Nanobody mutations against a coil containing protein from Pseudomonadota

Target sequence: MPHTLNNQEIVMLRAEVEMLMKERQTLLKVAGAAAVFVAELDPDKLPEDTYDAADMLAESLNNVSEETLRDSLEVVKAEIVQA

Starting nanobody: QVQLVESGGGLVQPGGSLRLSCVASGFSLEGMLIYTMGWFRQAPGKEREGLSRIMVTLKVRTSYSDSVKGRFTISRDNAKNTVYLQMNSLKPEDTAVYYCARANGLVPRWYSFDYWGQGTQVTVSS

A model of the two together, with the target as the first chain:
């Protein structure tokens, strides 16, 4: 593991970080859209064939950190409702 | 481990009111984006009956069985990790043990709850 980086290594790492940041933005949009979708669901009207997927989606969203969730909702321009 | 503890039951006259509390431990209502809590009751010799459900996502949705709609109200206080059932216009047929429960995931039906409290007795009589 290098402790000292030359300019070529720094440029390569910056390009990789930029690529990962683009990928993160795409995934944030998916997560934000999923959170909004779940909020609009009426569980009494869900087809039974969708129950497992809906539960998986809800569990996945609950495992997203609060900071990442906030970022994802910002990407889709949504607000969290507190009651 | 998840634990739910009900309180607030007791003896009340017909037409009276009670407020039940359900204190949760082992998880935090503030720390969850998505959860469902519900209230159930069971009278001796009868099947357990779903009464009310609060489903929290980005929105809060509540639902009630026909037998209690208009008389009972489910609510929560996330800071106290507590869910409530306000029961008004109580009738002798409301006499039962009342249970608080948490759903495992999104809950499309009353029977999807996997975590249960020990119950609190409500008795409605003269």

The site on this coil containing protein combines a hydrophobic helical surface, including V38, A39, A58, L61, L69 and L73, with an acidic edge at E40 and D44. Both chains are numbered sequentially, without an antibody numbering scheme. All structures and binding effects described here are computed, not measured. Each variant is built on and compared with the reference, the best design so far, which is initially the starting nanobody.

P108L, in CDR3, is disfavored by the calculation. The proline rests against target P43 and Y51, and with leucine the nanobody has no reliable placement. A larger side chain may fit poorly between those rings.

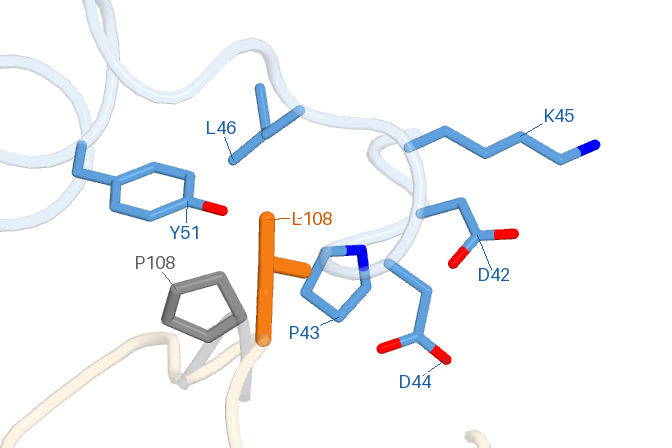
P108L overlaid on the earlier pose near target P43 and Y51, with the old side chain gray, the new one orange and target residues blue. These views use one predicted model apiece and draw its polar contacts as dashes; only those that persist from model to model count as bonds in the text.

G105R, also in CDR3, is disfavored. The glycine only grazes target D55, and although arginine could in principle pair with that acid, the variant cannot be docked with confidence. The loop may need glycine's small size or flexibility.

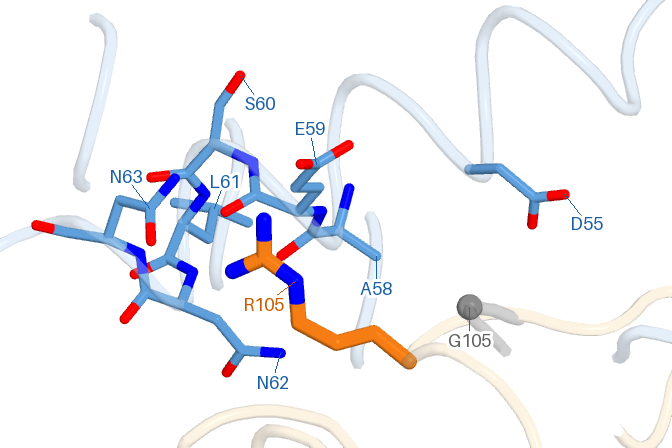
G105R overlaid on the earlier pose near target D55, A58 and E59.

The next variant combines L33I and I34Y in CDR1 with T57D in CDR2, and the calculation disfavors it. In the reference, binder L33 lies on target L69, I34 on target V38, A58 and L61, and T57 on target V38 and A39. The variant's placement is uncertain. Bulk or charge on this nonpolar surface is a plausible cause, but no single mutation can be blamed.

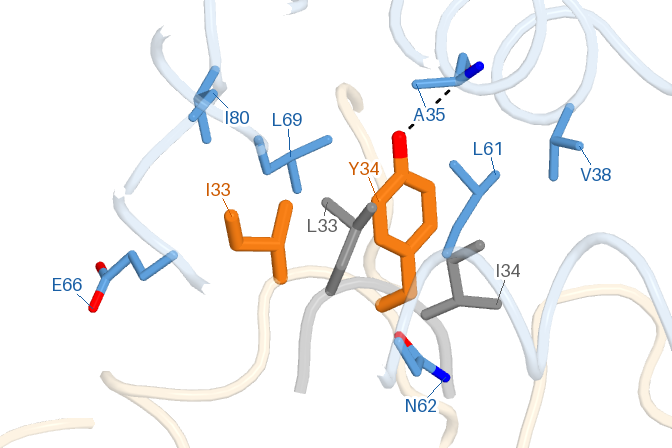
I34Y and L33I beside target V38, L61, N62 and L69.

L33H alone is favored and becomes the reference. Leucine touches target L69 and bonds to target N62 through its own backbone, whereas histidine lies against N62 and hydrogen-bonds to that residue's backbone. Binder G31 and M32 gain backbone bonds to target Q82 and E66, respectively, while binder L106 releases target D55 and A58. A compact polar ring seems to suit this polar border of the site.

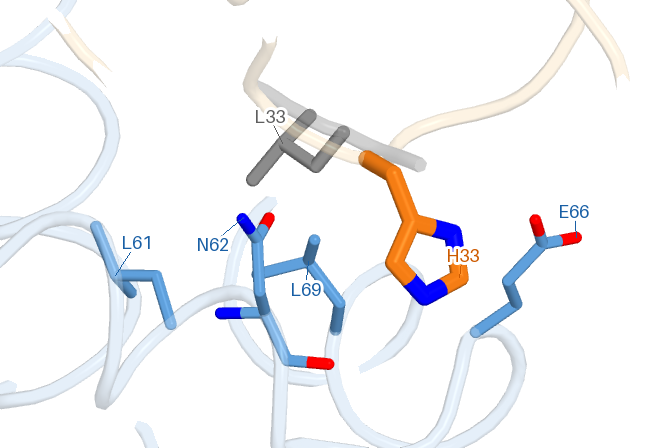
L33H among target L61, N62, E66 and L69.

G31Y in CDR1, with L106I and P108S in CDR3, makes little difference to the calculation, so the reference stays. Binder I106 keeps target V38 and adds A54, A58 and a backbone bond to D55. However, binder Y31 lacks the bond to target Q82, M32 leaves target E66 and L69, and S108 gives up target Y51 and only brushes P43. The gains and losses may cancel.

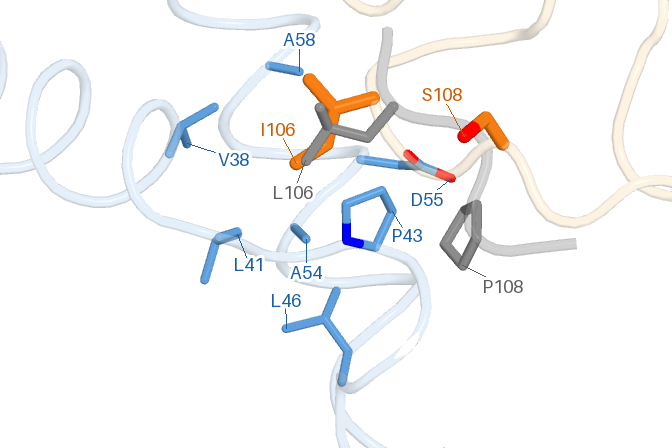
L106I and P108S near target V38, P43, A54 and A58.

R61T in CDR2, together with L106A and R109Y in CDR3, is neither favored nor disfavored and is not kept. Threonine loses the arginine's hydrogen bonds to the backbone of target E40 and L41. Binder A106 touches target A58 instead of V38, and Y109 lies on target Y51 as the arginine does. The lost bonds appear dispensable, at least in this combination.

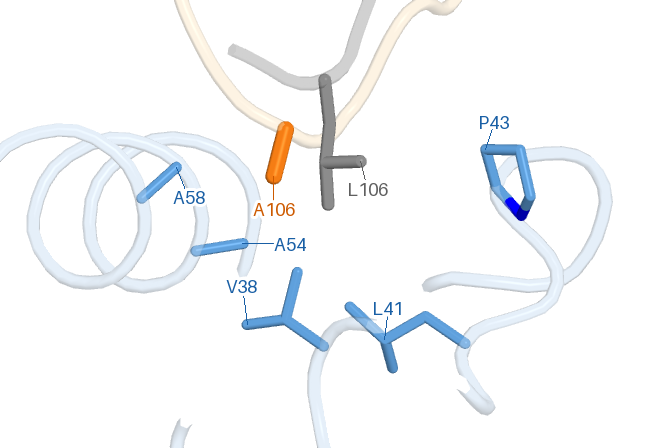
L106A near target V38, A54 and A58.

With L106W, the outcome is about level with the reference, which stays. Tryptophan extends beyond target V38 to L41, L46 and A54, but in CDR1, binder G31 and M32 lose their backbone bonds as H33 gains others. Covering more hydrophobic surface here brings no net predicted benefit.

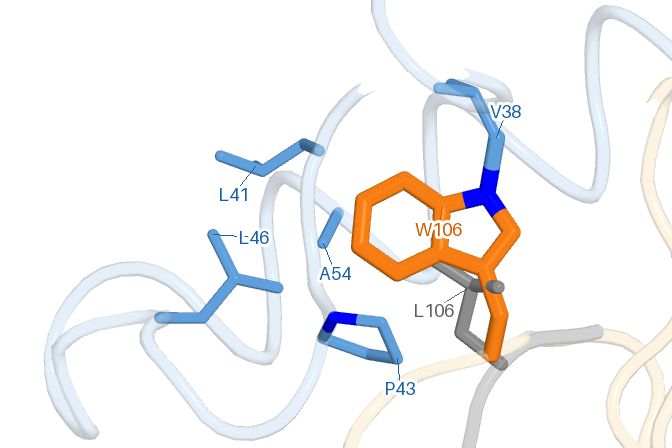
L106W with target V38, L41, L46 and A54.

M32I, in CDR1, is favored by the calculation and joins L33H in the reference. Both side chains sit against target E66, L69, R70 and I80, with the same backbone bond to E66. Nearby, binder H33 gains a bond to the backbone of target V64, and I34 gains contact with target V38. The branched, less flexible isoleucine may steady the loop.

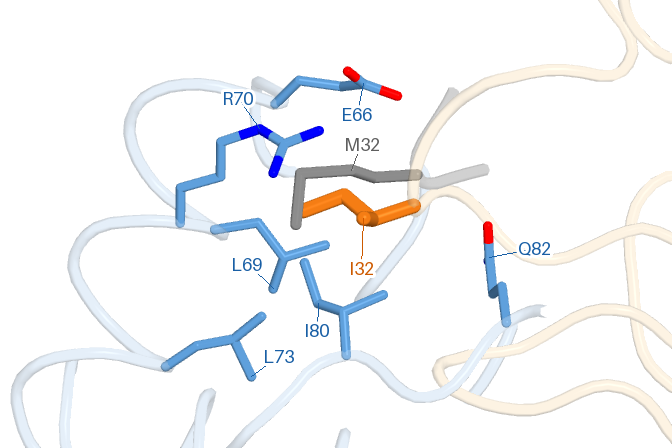
M32I among target E66, L69, R70 and I80.

Combining G31K and I34D in CDR1 with R53I in CDR2 gives a strongly disfavored variant. No dependable complex emerges. Aspartate puts a charge where binder I34 meets target V38, A58 and L61, and removing binder R53 eliminates its salt bridge to target D44. Either could be costly, as could the lysine, and their effects cannot be separated.

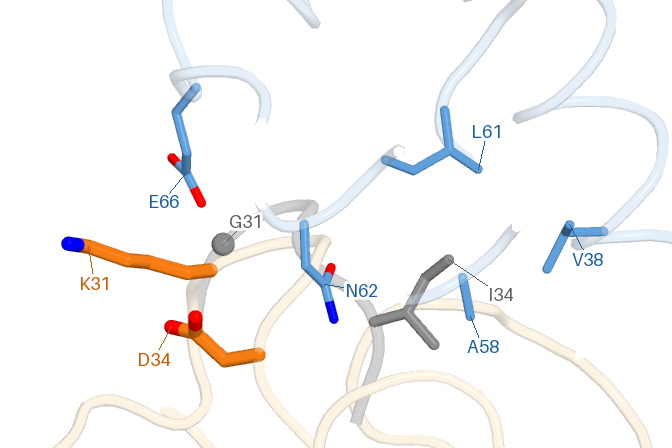
I34D and G31K overlaid on the earlier pose near target V38, A58, L61 and E66.

For V56L, in CDR2, the calculation comes out against the variant. Valine just reaches target Q82, while leucine has no lasting partner. Binder G31, T57 and V60 all lose their hold on Q82, despite new contacts in CDR3. The longer side chain may disturb the way the loops receive the target's C-terminal tail.

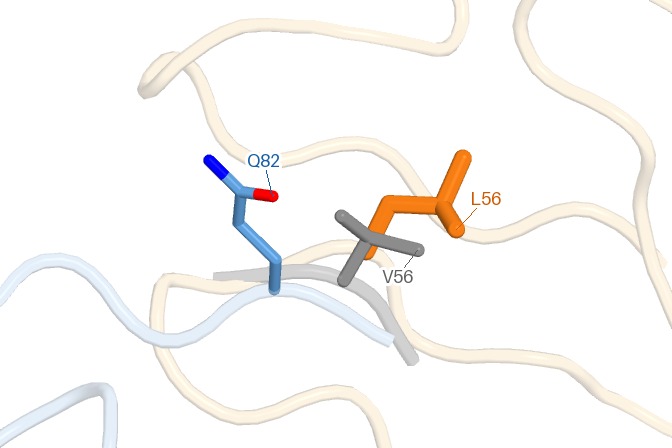
V56L beside target Q82.

R61K leaves the prediction essentially unchanged and is not carried forward. Like arginine, lysine bonds to the backbone of target E40 and L41, and it adds A39 while losing contact with D42. Either long, positively charged donor seems able to serve these backbone carbonyls.

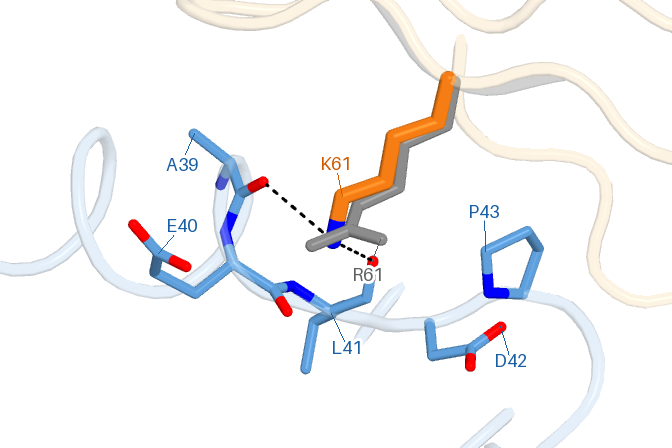
R61K alongside target A39, E40, L41 and D42.

H33Y is disfavored by the calculation. Tyrosine retains histidine's contacts with target N62, V64 and E66, and adds L69 and a bond to the E66 backbone. Yet binder I32 loses its bond to target E66, and binder T57 and V60 separate from target Q82. The larger ring may win local contacts at the expense of the wider fit.

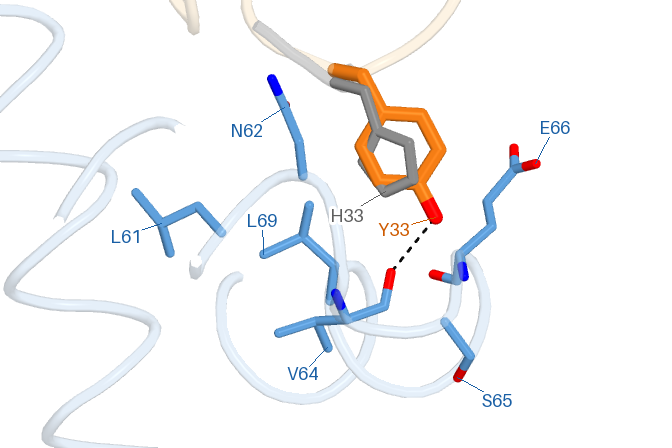
H33Y near target N62, V64, E66 and L69.

A variant with I32P, L58F and Y111N, one in each CDR, is heavily disfavored. Proline has no backbone NH to donate, and binder position 32 loses both its bond to target E66 and its contact with I80. Binder F58 still covers target A35, V36, A39 and L73, but lacks leucine's backbone pairing with V81 and Q82. Binder I34 also leaves target A58 and L61, while position 111 makes no steady contact in either form. The losses span CDR1 and CDR2 and cannot be assigned to one mutation.

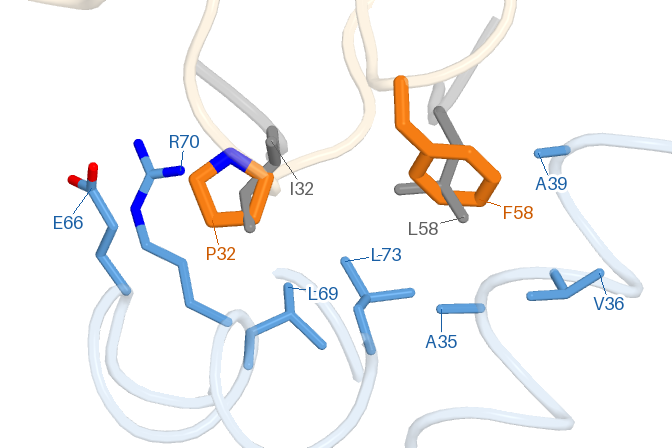
L58F and I32P with target V36, A39, E66, L69 and L73.

G31T and M37I in CDR1, with L58I in CDR2, are favored, and all three enter the reference. Binder T31 adds a hydrogen bond to target E66 and keeps the backbone bond to Q82, although binder I32 loses its own bond to E66. Binder I58 trades target A35 for I80, stays on V36, A39 and L73, and keeps backbone pairing with V81 but not Q82. Binder position 37 has no steady target contact before or after. The new hydroxyl and the reshaped packing are plausible contributors, but neither is tested alone.

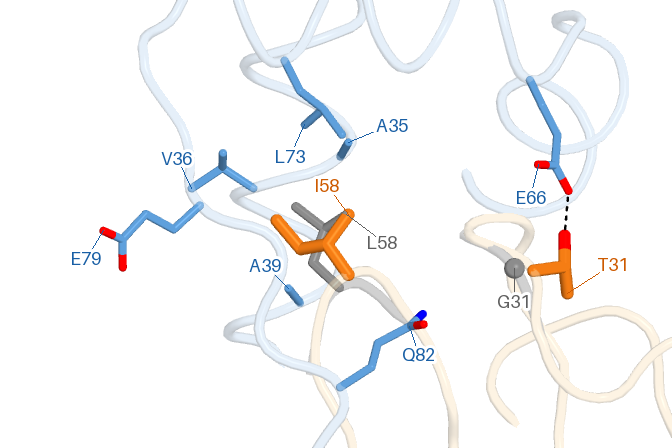
L58I and G31T near target V36, A39, E66, L73 and Q82.

With H33T, the calculation favors the reference over the variant. Threonine still touches target N62 but loses E66 and the bond to the V64 backbone, and binder I34 slips off target V38. It is probably too short to span the surface that histidine covers.

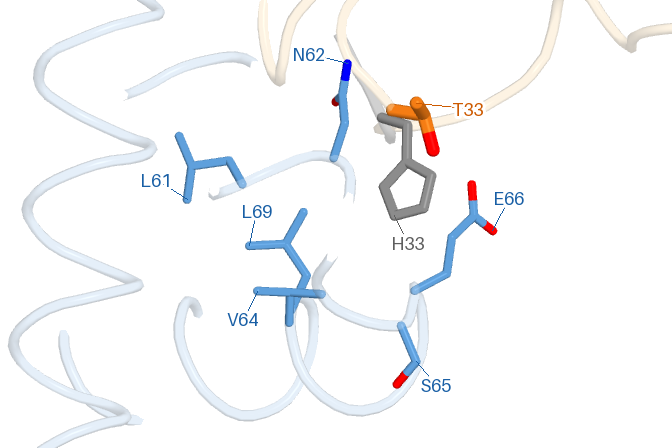
H33T near target N62, V64 and E66.

T36V, in CDR1, is roughly neutral and is not kept. Neither side chain holds a contact with the target. Binder L106 gains target D55 and A58, and V107 gains target Y51, but these additions in CDR3 do not improve predicted binding.

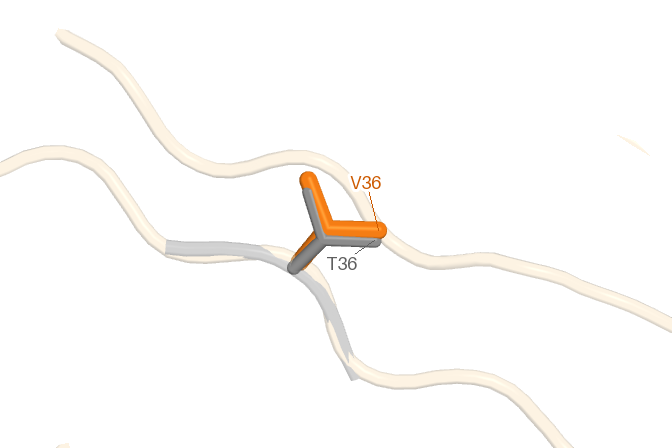
T36V, with no target residue close enough to be drawn.

V56S comes out about even, so valine stays. Serine replaces a glancing contact with target Q82 by a hydrogen bond. Taken with V56L, this suggests that small size matters more than polarity at this position.

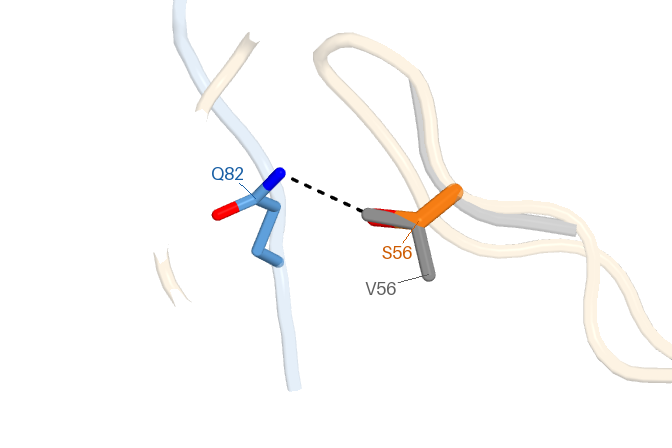
V56S beside target Q82.

I34Y, this time on its own, is disfavored. The backbone bond to target N62 survives, but tyrosine lies against N62 and abandons the V38, A58 and L61 patch. CDR3 gains bonds to target D55, while binder P108 leaves target Y51. The patch appears to suit a compact aliphatic side chain better than a large aromatic one.

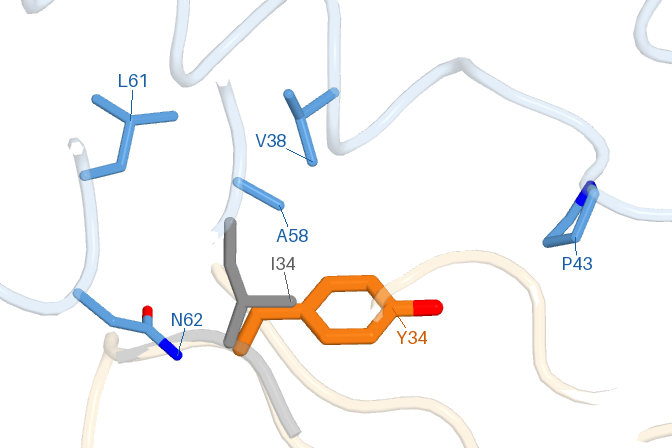
I34Y near target V38, A58, L61 and N62.

The best design overall carries G31T, M32I, L33H, M37I and L58I. The calculation strongly favors it over the starting nanobody and models its interface with confidence.

Final nanobody: QVQLVESGGGLVQPGGSLRLSCVASGFSLETIHIYTIGWFRQAPGKEREGLSRIMVTIKVRTSYSDSVKGRFTISRDNAKNTVYLQMNSLKPEDTAVYYCARANGLVPRWYSFDYWGQGTQVTVSS

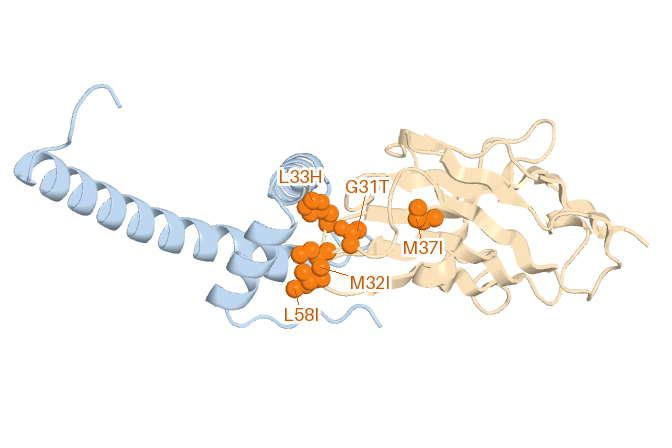
The whole final complex, with the target pale blue, the nanobody pale orange and the side chains that differ from the start as orange spheres.

Against this target, the predictions favor an interface carried by CDR1 and CDR2, with branched aliphatic side chains on the hydrophobic surface. Binder I32 covers target L69 and I80, binder I34 covers target V38, A58 and L61, and binder I58 covers target V36, A39 and L73. At the polar border, they prefer histidine at binder position 33 to leucine, tyrosine or threonine, and the favored design has a hydrogen-bonding threonine at 31 beside target E66. It also holds target V81 and Q82 through backbone bonds and pairs binder R53 and K59 with target D44 and E40, although neither salt bridge is tested alone.

Binder positions 61 and 106 tolerate several side chains without a predicted gain. The predictions argue against added bulk at binder positions 34, 56, 105 and 108. Less certainly, since the evidence comes only from combined mutations, they also discourage acidic residues facing the hydrophobic surface, proline at 32 and phenylalanine at 58.